The target is a PadR family transcriptional regulator from Streptococcaceae.

Target sequence: MEQTQLLKGILEGCVLEIISQREIYGYELIQILNEKGFNIVAGTVYPLLQKLEKKTYIRSRLKASPEGPDRKYFSLTKEGRLYLKMFWQQWEGLLTNVTNVRGGKSK

Starting nanobody, numbered sequentially along the chain: QLQLVESGGGLVQAGGSLRLSCTASGSTLGSGWFRQGPGKEREFVAYINSGSGSTYYADSVKGRFTISRDNAKNTLYLQMNSLKSEDTAVYYCAALVWRGDMYQLVWGKGTRVTVSS

The predicted pose of the binder on its target:
């Protein structure tokens, strides 16, 4: 059973949002996600990064690291920034609908 | 496979109005408008949530533009009032499409709006 199925759609947006805030490498991204309360591992995050790069929403490059060997850093493309904007609008709508089902107030 | 077709663009005097339409060939969950002005990058204009009907606008168009949707016709609208020269742009309809394992943003071909003084 896929424990991450509930998270599948939102995780893309969260990953893109973190990358939008600064150029970042995969391990640092995993650390940030887990600091935010996700319980996520590299086996979930790296395949997602590969998909986002294939879709041209992010790009990567090798950069020198002052703390070790060269690392693969990610940043958003122009298309990725447009996608992320639309994603958050869609997500906010979904959140409203879910809240209404639970008996919460609509906006 | 999803196709978005915009219409309604044209030349209009400053202070005037135009209504843009976007017809989708299939189901969409959320949709909106973006625009690209001369020498500028494409920017967000407006979004409408298909379920709740909630709307969101860029600050530059708030109070002047109204987004709406006719679900029976699968058509998205953008009513543009009090047009200014800085509203001159190609306007694009956009929608999220589910592709089996992630969303993908789909674009229409665009419709040109020119606001003359």
């Amino acid at each position: 059973m896929e424990q991450t199925q509930l998270l599948k759609g939102i995780l893309e947006g969260c990953v893109l949002e973190i990358i939008s805030q600064r150029e970042i490498y995969g391990y640092e991204l995993i650390q940030i996600l887990n600091e935010k309360g996700f319980n996520i591992v590299a086996g979930t995050v790296y395949p997602l990064l590969q998909k986002l790069e294939k879709k041209t929403y992010i790009r990567s490059r090798l950069k020198a690291s002052p703390e070790g060997p060269d690392r693969k850093y990610f940043s958003l493309t122009k298309e990725g920034r447009l996608y992320l904007k639309m994603f958050w609008q869609q997500w906010e709508g979904l959140l409203t609908n879910v809240t209404n089902v639970r008996g919460g107030k609509s906006k | 496979q999803l196709q978005l077709v915009e219409s309604g663009g044209g030349l209009v005097q400053a202070g005037g109005s135009l209504r843009l339409s976007c017809t989708a060939s299939g189901s969409t969950l959320g949709s909106g408008w973006f625009r690209q002005g001369p020498g500028k990058e494409r920017e967000f204009v407006a979004y409408i949530n298909s379920g709740s009907g909630s709307t969101y606008y860029a600050d530059s168009v708030k109070g002047r533009f109204t987004i709406s949707r006719d679900n029976a016709k699968n058509t998205l609208y953008l009513q543009m009032n009090s047009l200014k020269s800085e509203d001159t742009a190609v306007y694009y309809c956009a929608a999220l499409v589910w592709r089996g394992d992630m969303y993908q943003l789909v674009w229409g071909k665009g419709t040109r709006v020119t606001v003359s003084s």

All structures and binding changes described here are computed predictions, and none has been observed experimentally.

The first round puts arginine in place of Leu29, in the nanobody's CDR1, and alanine in place of Tyr47, at the edge of CDR2. The starting design cannot be placed on the target with confidence, so none of its residues has contacts we can trust. Predicted binding is about the same, and the start remains the incumbent, the design to beat. In the variant, Ala47 rests against target Gln89, while Arg29 finds no steady partner.

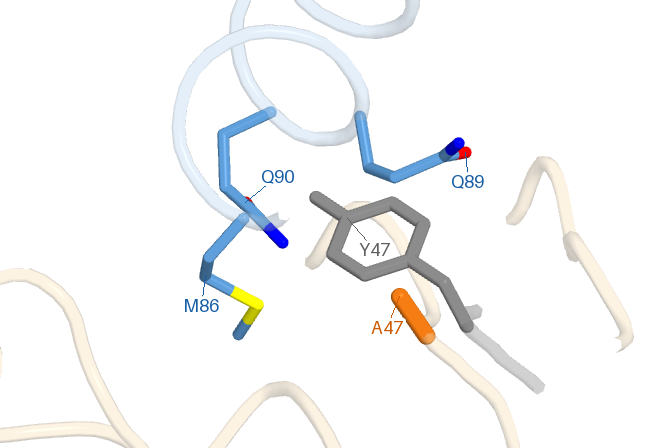
Alanine in place of Tyr47, with the old side chain gray, the new one orange, and target Met86, Gln89 and Gln90 blue. Throughout, dashed lines are the polar contacts of just the one model drawn; a bond that most other predictions lack is treated as absent in the text.

Next comes tyrosine in place of Gln104, in CDR3. The substitution is predicted to be harmless but no help, and is not kept. The ring lies against target Lys55, a contact that apparently adds little.

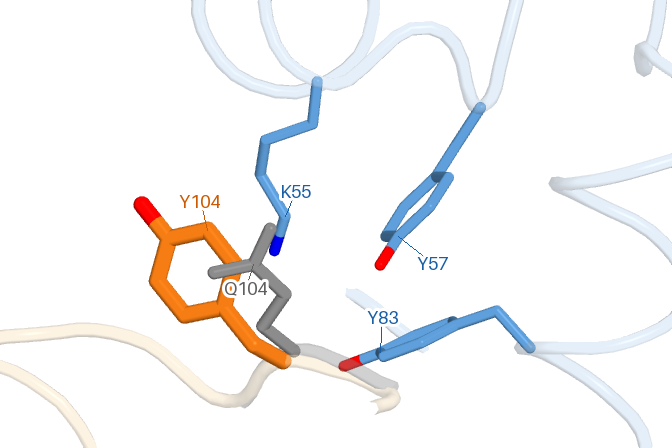
Tyrosine in place of Gln104, with target Lys55, Tyr57 and Tyr83.

Round three combines arginine in place of Ser54, in CDR2, with phenylalanine in place of Leu96, in CDR3. The pair comes out behind in the prediction. With no reliable placement and two changes at once, neither larger side chain can be blamed.

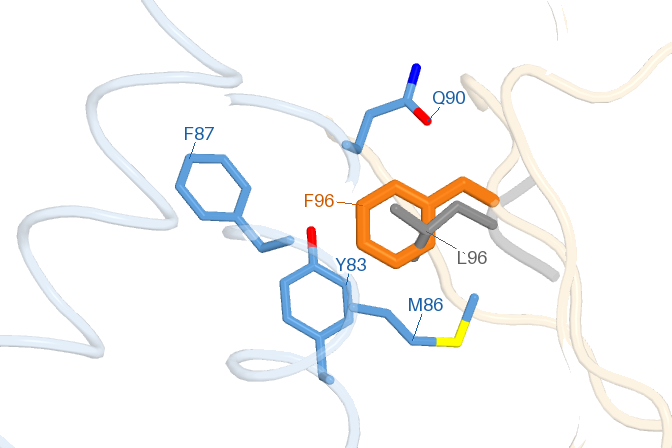
Phenylalanine in place of Leu96, with target Tyr83, Met86, Phe87 and Gln90.

Round four brings two charges to the CDR2 region, arginine in place of Tyr47 and aspartate in place of Asn49. This is a poorer predicted binder than the start. Its position on the target is uncertain, so contacts offer no explanation.

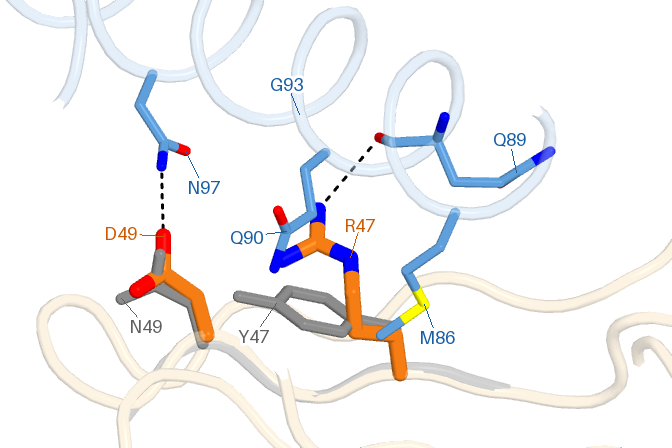
Arginine in place of Tyr47 and aspartate in place of Asn49, with the old binder overlaid on the new pose beside target Met86, Gln89, Gln90, Gly93 and Asn97.

Methionine in place of Ser52 then gives CDR2 a longer, greasier side chain. The prediction hardly moves, and the incumbent stays. The added hydrophobic surface does not settle the nanobody into a definite pose.

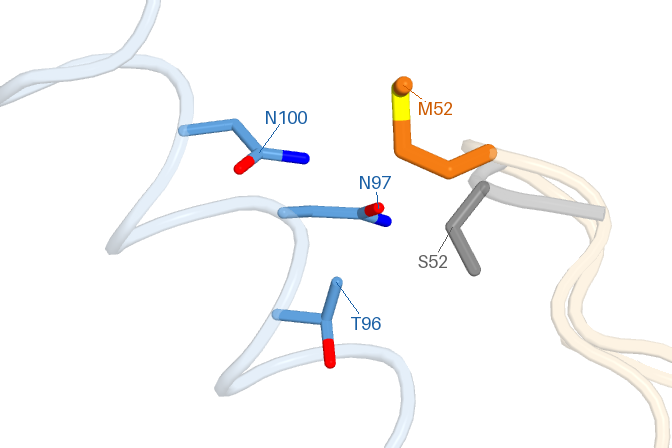
Methionine in place of Ser52, with target Thr96, Asn97 and Asn100.

Round six tries aspartate in place of Met102, in CDR3. The predicted effect is neutral, and methionine is retained. Since neither version docks convincingly, this says little about what the position prefers.

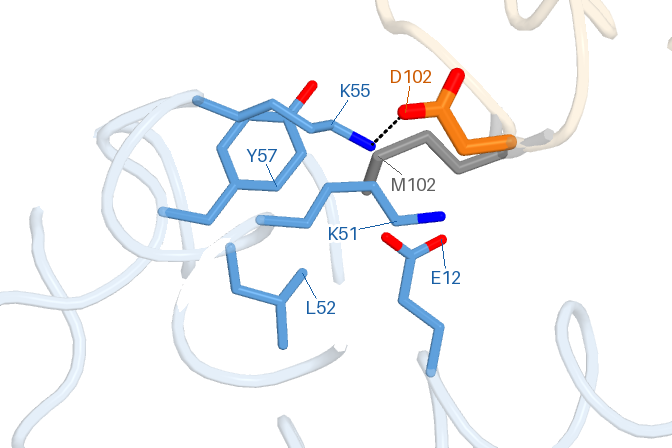
Aspartate in place of Met102, with target Glu12, Lys51, Leu52, Lys55 and Tyr57.

Asparagine in place of Tyr47 is next paired with aspartate in place of Leu105, late in CDR3. The variant is expected to be a weaker binder. Losing two sizeable packing side chains could be the cost, but there is no dependable pose to check that against.

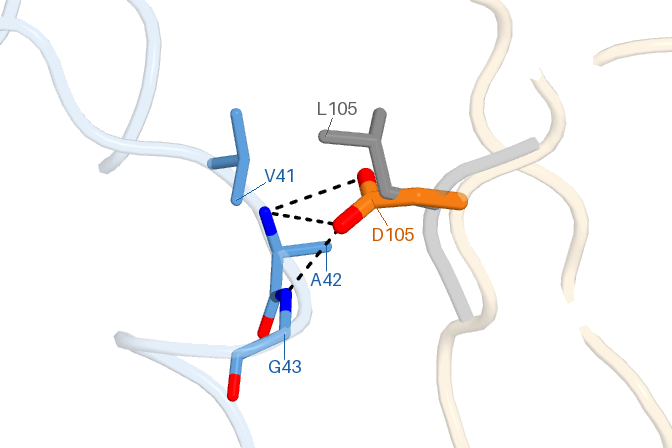
Aspartate in place of Leu105, with the old binder overlaid on the new pose beside target Val41, Ala42 and Gly43.

Round eight has methionine in place of Ser31, in CDR1, and glutamate in place of Gln104. It finishes level with the incumbent in the prediction and is set aside. The placement remains unresolved.

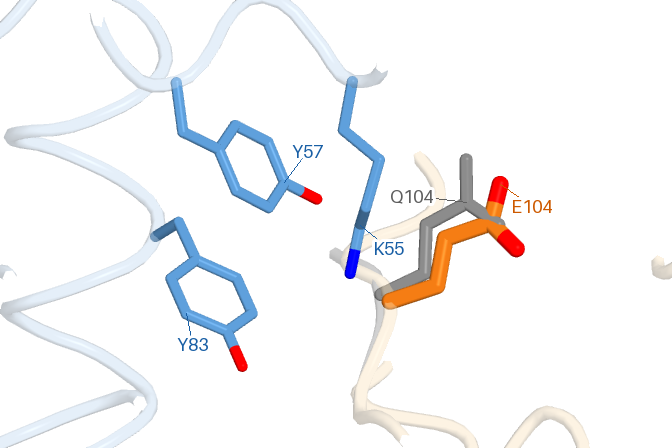
Glutamate in place of Gln104, with target Lys55, Tyr57 and Tyr83.

Arginine in place of Tyr47 now appears alone. The predicted effect is negative, so this substitution needs no help from Asp49 to set the starting design back. A long, charged side chain may fit poorly here, though the pose is too uncertain to show why.

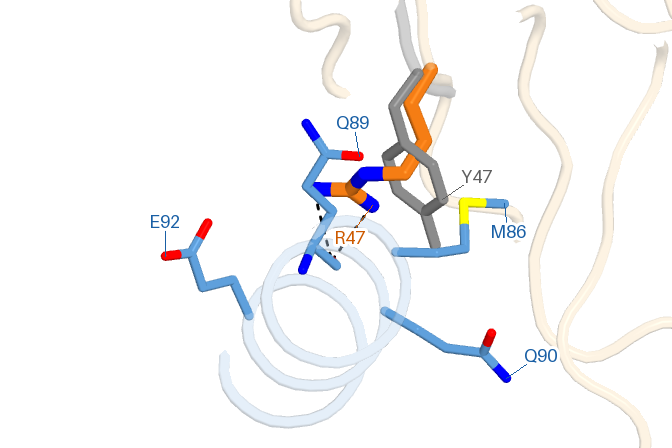
Arginine in place of Tyr47, with target Met86, Gln89, Gln90 and Glu92.

Round ten alters CDR3 with asparagine in place of Asp101 and valine in place of Tyr103. Together they are predicted to be harmful. A charge and an aromatic ring disappear at once, and no trustworthy contacts tell us which matters.

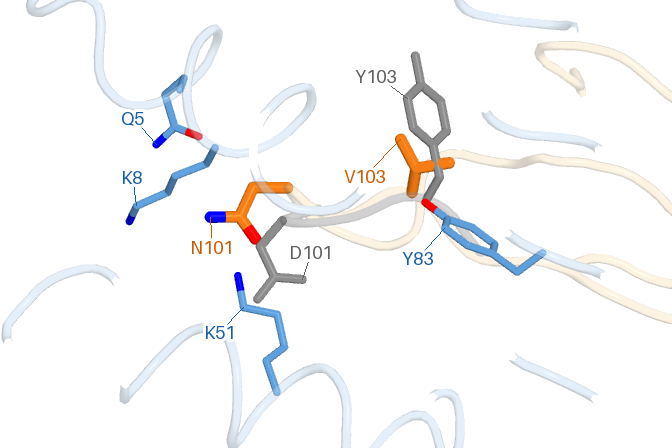
Valine in place of Tyr103 and asparagine in place of Asp101, with target Gln5, Lys8, Lys51 and Tyr83.

Two beta-branched residues follow: valine in place of Gly32, at the end of CDR1, and threonine in place of Asn49. This design falls behind the start in the prediction. Branching close to the backbone can crowd a loop, but without a settled pose that is only a guess.

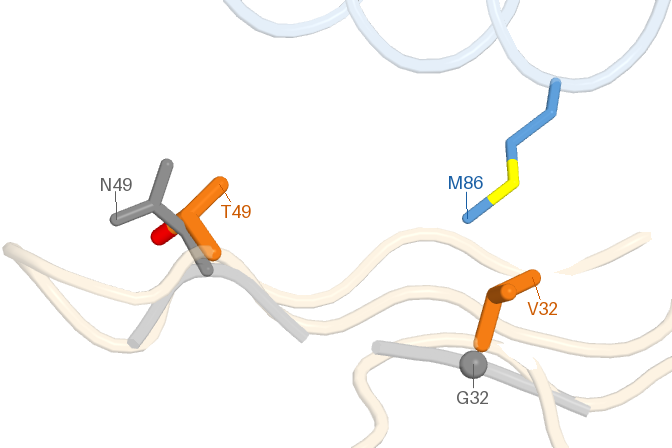
Threonine in place of Asn49 and valine in place of Gly32, with the old binder overlaid on the new pose beside target Met86.

Round twelve, still on the starting sequence, puts tyrosine in place of Leu29 and serine in place of Tyr47. The pair comes out ahead in the prediction and becomes the incumbent.

Now there is an interface to read, along a target helix. Binder Tyr29 lies against target Gln90, and binder Ser47 touches target Met86 while hydrogen bonding to Gln89. Plausibly a small residue at 47 lets the helix approach, and the hydroxyl adds a bond that alanine cannot make. That would fit the poorer results with the larger arginine and asparagine, but serine is never tested apart from Tyr29, so the credit stays with the pair.

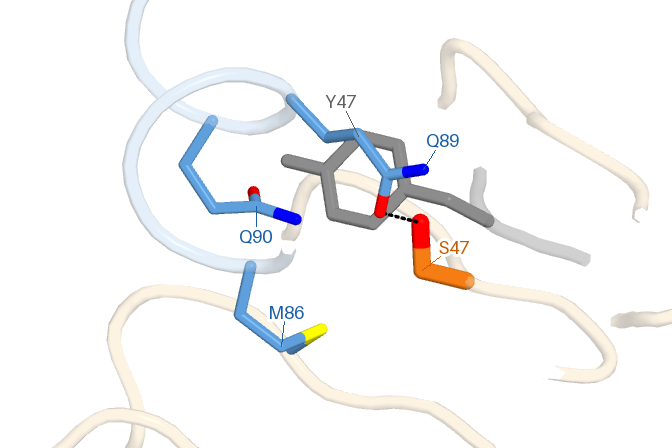
Serine in place of Tyr47, with target Met86, Gln89 and Gln90.

On this background comes threonine in place of Ile48, a CDR2 residue that only grazes target Gln90. Predicted binding is essentially unchanged, and isoleucine stays. Thr48 has no consistent contact, and neighboring Asn49 loses its hydrogen bond to the backbone of target Gln90 at no evident cost. Side chain 48 seems peripheral to the interface.

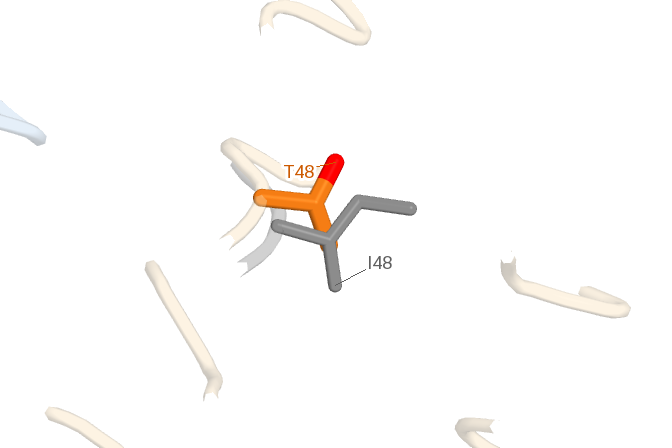
Threonine in place of Ile48, with no target residue near enough to draw.

Round fourteen puts phenylalanine in place of Leu96 and arginine in place of Tyr103. The leucine sits against target Tyr83, Met86 and Gln90, and the tyrosine also leans on target Tyr83. The result is a better predicted binder, and both substitutions are carried forward.

Phe96 keeps the leucine's partners and also reaches target Phe87. Arg103 meets that same ring, hydrogen bonds to the backbone of Gly9 in a target loop, and uses its own backbone to bond to target Tyr83. Elsewhere, binder Asn49 gains packing against target Gly93 and binder Trp98 against target Gly9, while binder Tyr29 eases off target Gln90 and binder Trp107 loses a hydrogen bond to target Glu79. The likely gain is fuller coverage of the aromatic patch plus a tie to the loop, though the two substitutions cannot be separated. Phe96 also belongs to the losing pair of round three, so its company appears to matter.

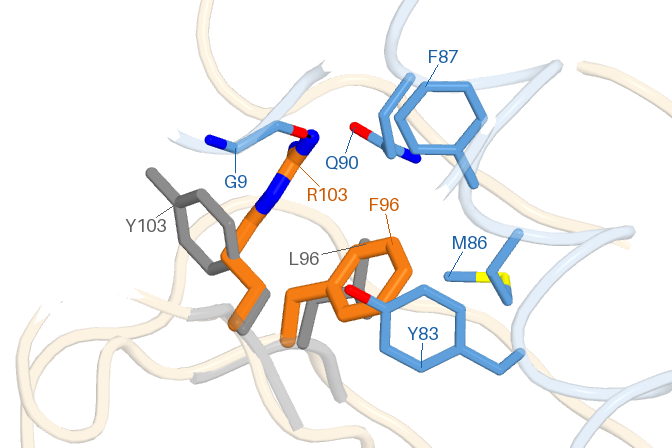
Arginine in place of Tyr103 and phenylalanine in place of Leu96, with target Gly9, Tyr83, Met86, Phe87 and Gln90.

The next round has leucine in place of Phe96 and tyrosine in place of Trp98. In the incumbent, the phenylalanine covers target Tyr83, Met86, Phe87 and Gln90, and the tryptophan lies on target Gly9. The predicted effect is negative, and the incumbent stands. Leu96 no longer reaches Phe87, and Tyr98 merely brushes Gly9. Binder Asn49 also loses target Gly93, although binder Arg103 picks up packing against target Tyr83. Both replacements are smaller, and either may leave the surface underfilled.

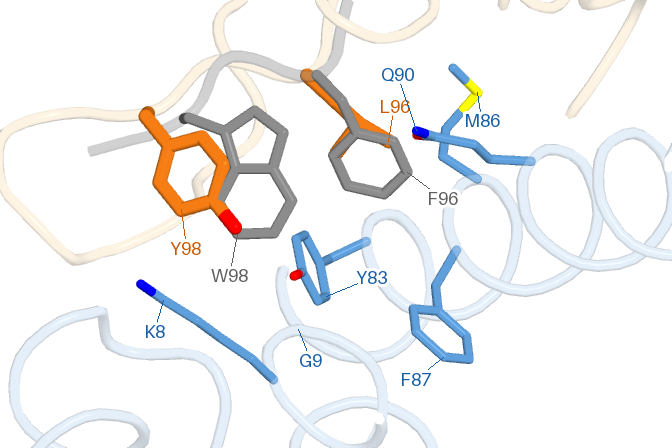
Leucine in place of Phe96 and tyrosine in place of Trp98, with target Lys8, Gly9, Tyr83, Met86, Phe87 and Gln90.

Round sixteen tries histidine in place of Tyr29, now in only glancing contact with target Gln90, and serine in place of Trp98, the ring on target Gly9. This is expected to be a far weaker binder. His29 skims Gln90 much as tyrosine does, but Ser98 has no stable contact. The binder also loses the hydrogen bond from Arg103 to target Gly9, and the packing of Asn49 on target Gly93 and of Leu105 on target Leu82. Position 98 is the likelier cause, though it is not isolated. Glycine leaves backbone exposed for a broad ring to lie on, and that support may steady the rest of CDR3.

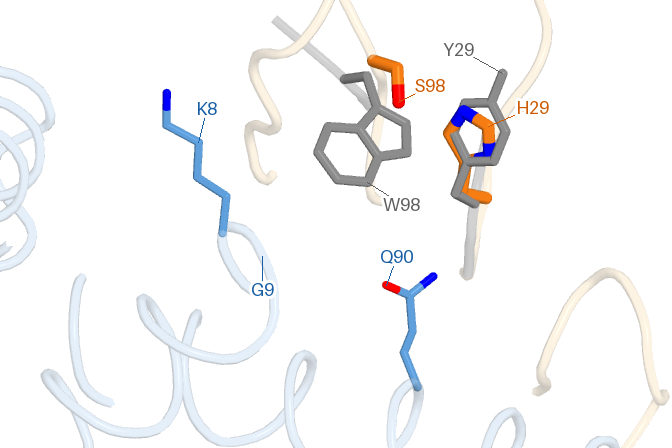
Serine in place of Trp98 and histidine in place of Tyr29, with target Lys8, Gly9 and Gln90.

Then come aspartate in place of Ser52 and tryptophan in place of Leu105. The serine lightly touches target Gly93 and Asn97. The leucine sits among target Leu82, Tyr83 and Met86, its backbone hydrogen bonded to target Tyr57. The variant comes out far behind in the prediction and can no longer be placed with confidence. Tryptophan may be too bulky for the space leucine fills, although the new charge beside the helix could also contribute.

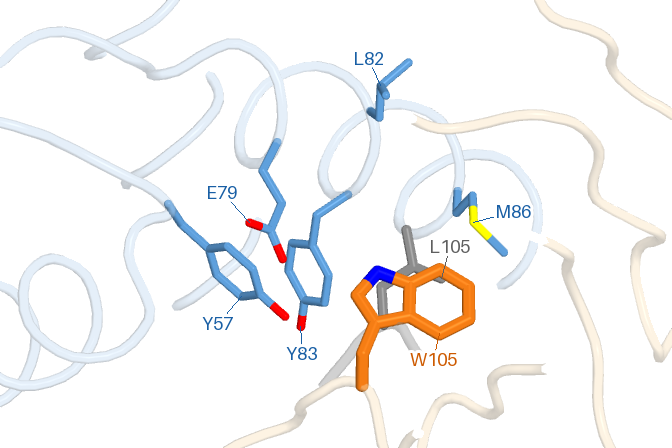
Tryptophan in place of Leu105, with target Tyr57, Glu79, Leu82, Tyr83 and Met86.

Round eighteen puts aspartate in place of Gly100, a CDR3 residue with no regular partner on the target. The substitution is predicted to be helpful and joins the incumbent. Asp100 forms a salt bridge with target Lys55. Around it, binder Met102 trades that lysine for target Tyr57, binder Gln104 settles against the lysine, and the backbone of binder Arg103 gains a hydrogen bond to target Glu12. Here a single substitution earns the credit, probably through charge pairing and the accompanying adjustment of the loop.

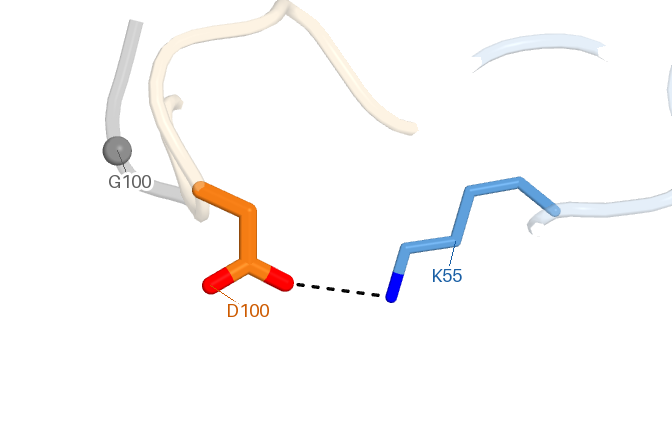
Aspartate in place of Gly100, with target Lys55.

Arginine in place of Ser54 then returns by itself, at a position making no sustained target contact. The predicted effect is negligible, and serine is kept. Arg54 only just reaches target Thr96, which suggests it lies at the rim, where a long side chain can stay in solvent.

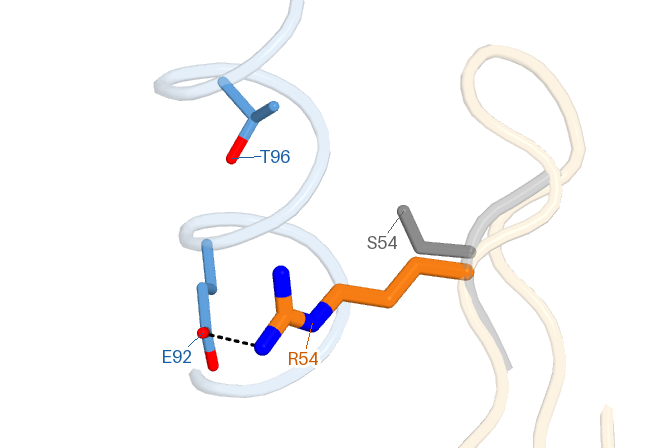
Arginine in place of Ser54, with target Glu92 and Thr96.

The best design overall is the one from round eighteen, carrying Tyr29, Ser47, Phe96, Asp100 and Arg103. It is a far better predicted binder than the start, although confidence in its modelled interface is only moderate.

Final sequence: QLQLVESGGGLVQAGGSLRLSCTASGSTYGSGWFRQGPGKEREFVASINSGSGSTYYADSVKGRFTISRDNAKNTLYLQMNSLKSEDTAVYYCAAFVWRDDMRQLVWGKGTRVTVSS

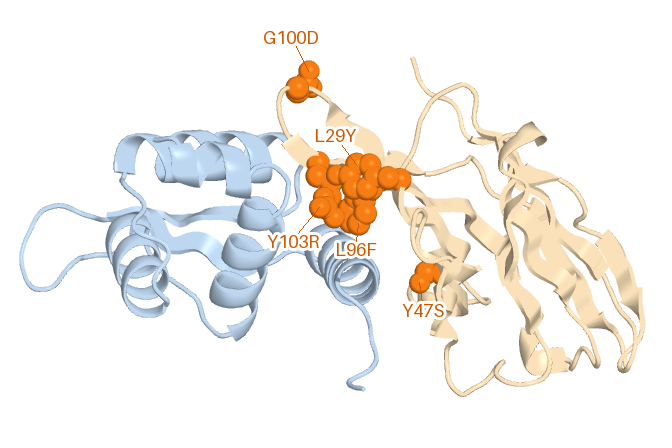
The whole final complex, with the target pale blue, the binder pale orange, and side chains that differ from the start as orange spheres.

What the predictions favor against this target is, first, well-fitted hydrophobic cover for the helical patch of Leu82, Tyr83, Met86 and Phe87. The binder supplies an aromatic ring at 96 and a medium-sized aliphatic residue at 105, supported by Phe34 and Trp107. Farther along the helix, target Gln89 and Gln90 suit compact hydrogen-bonding side chains, here binder Ser47 and Asn49, with binder Phe44 and Tyr56 packing alongside.

At the target loop of Lys8 and Gly9, the favored arrangement is a broad ring at binder position 98 and an arginine at 103 that bonds to the exposed backbone. Around the edge, binder acids meet target lysines: Asp100 with Lys55, Asp101 with Lys51 and Glu41 with Lys78, of which only the first is tested alone.

The predictions argue against arginine at binder position 47 and, with the caution due to paired substitutions, against shrinking the rings at 96 and 98 or putting tryptophan or aspartate at 105. The substitutions tried at the peripheral positions 48 and 54 bring no predicted gain.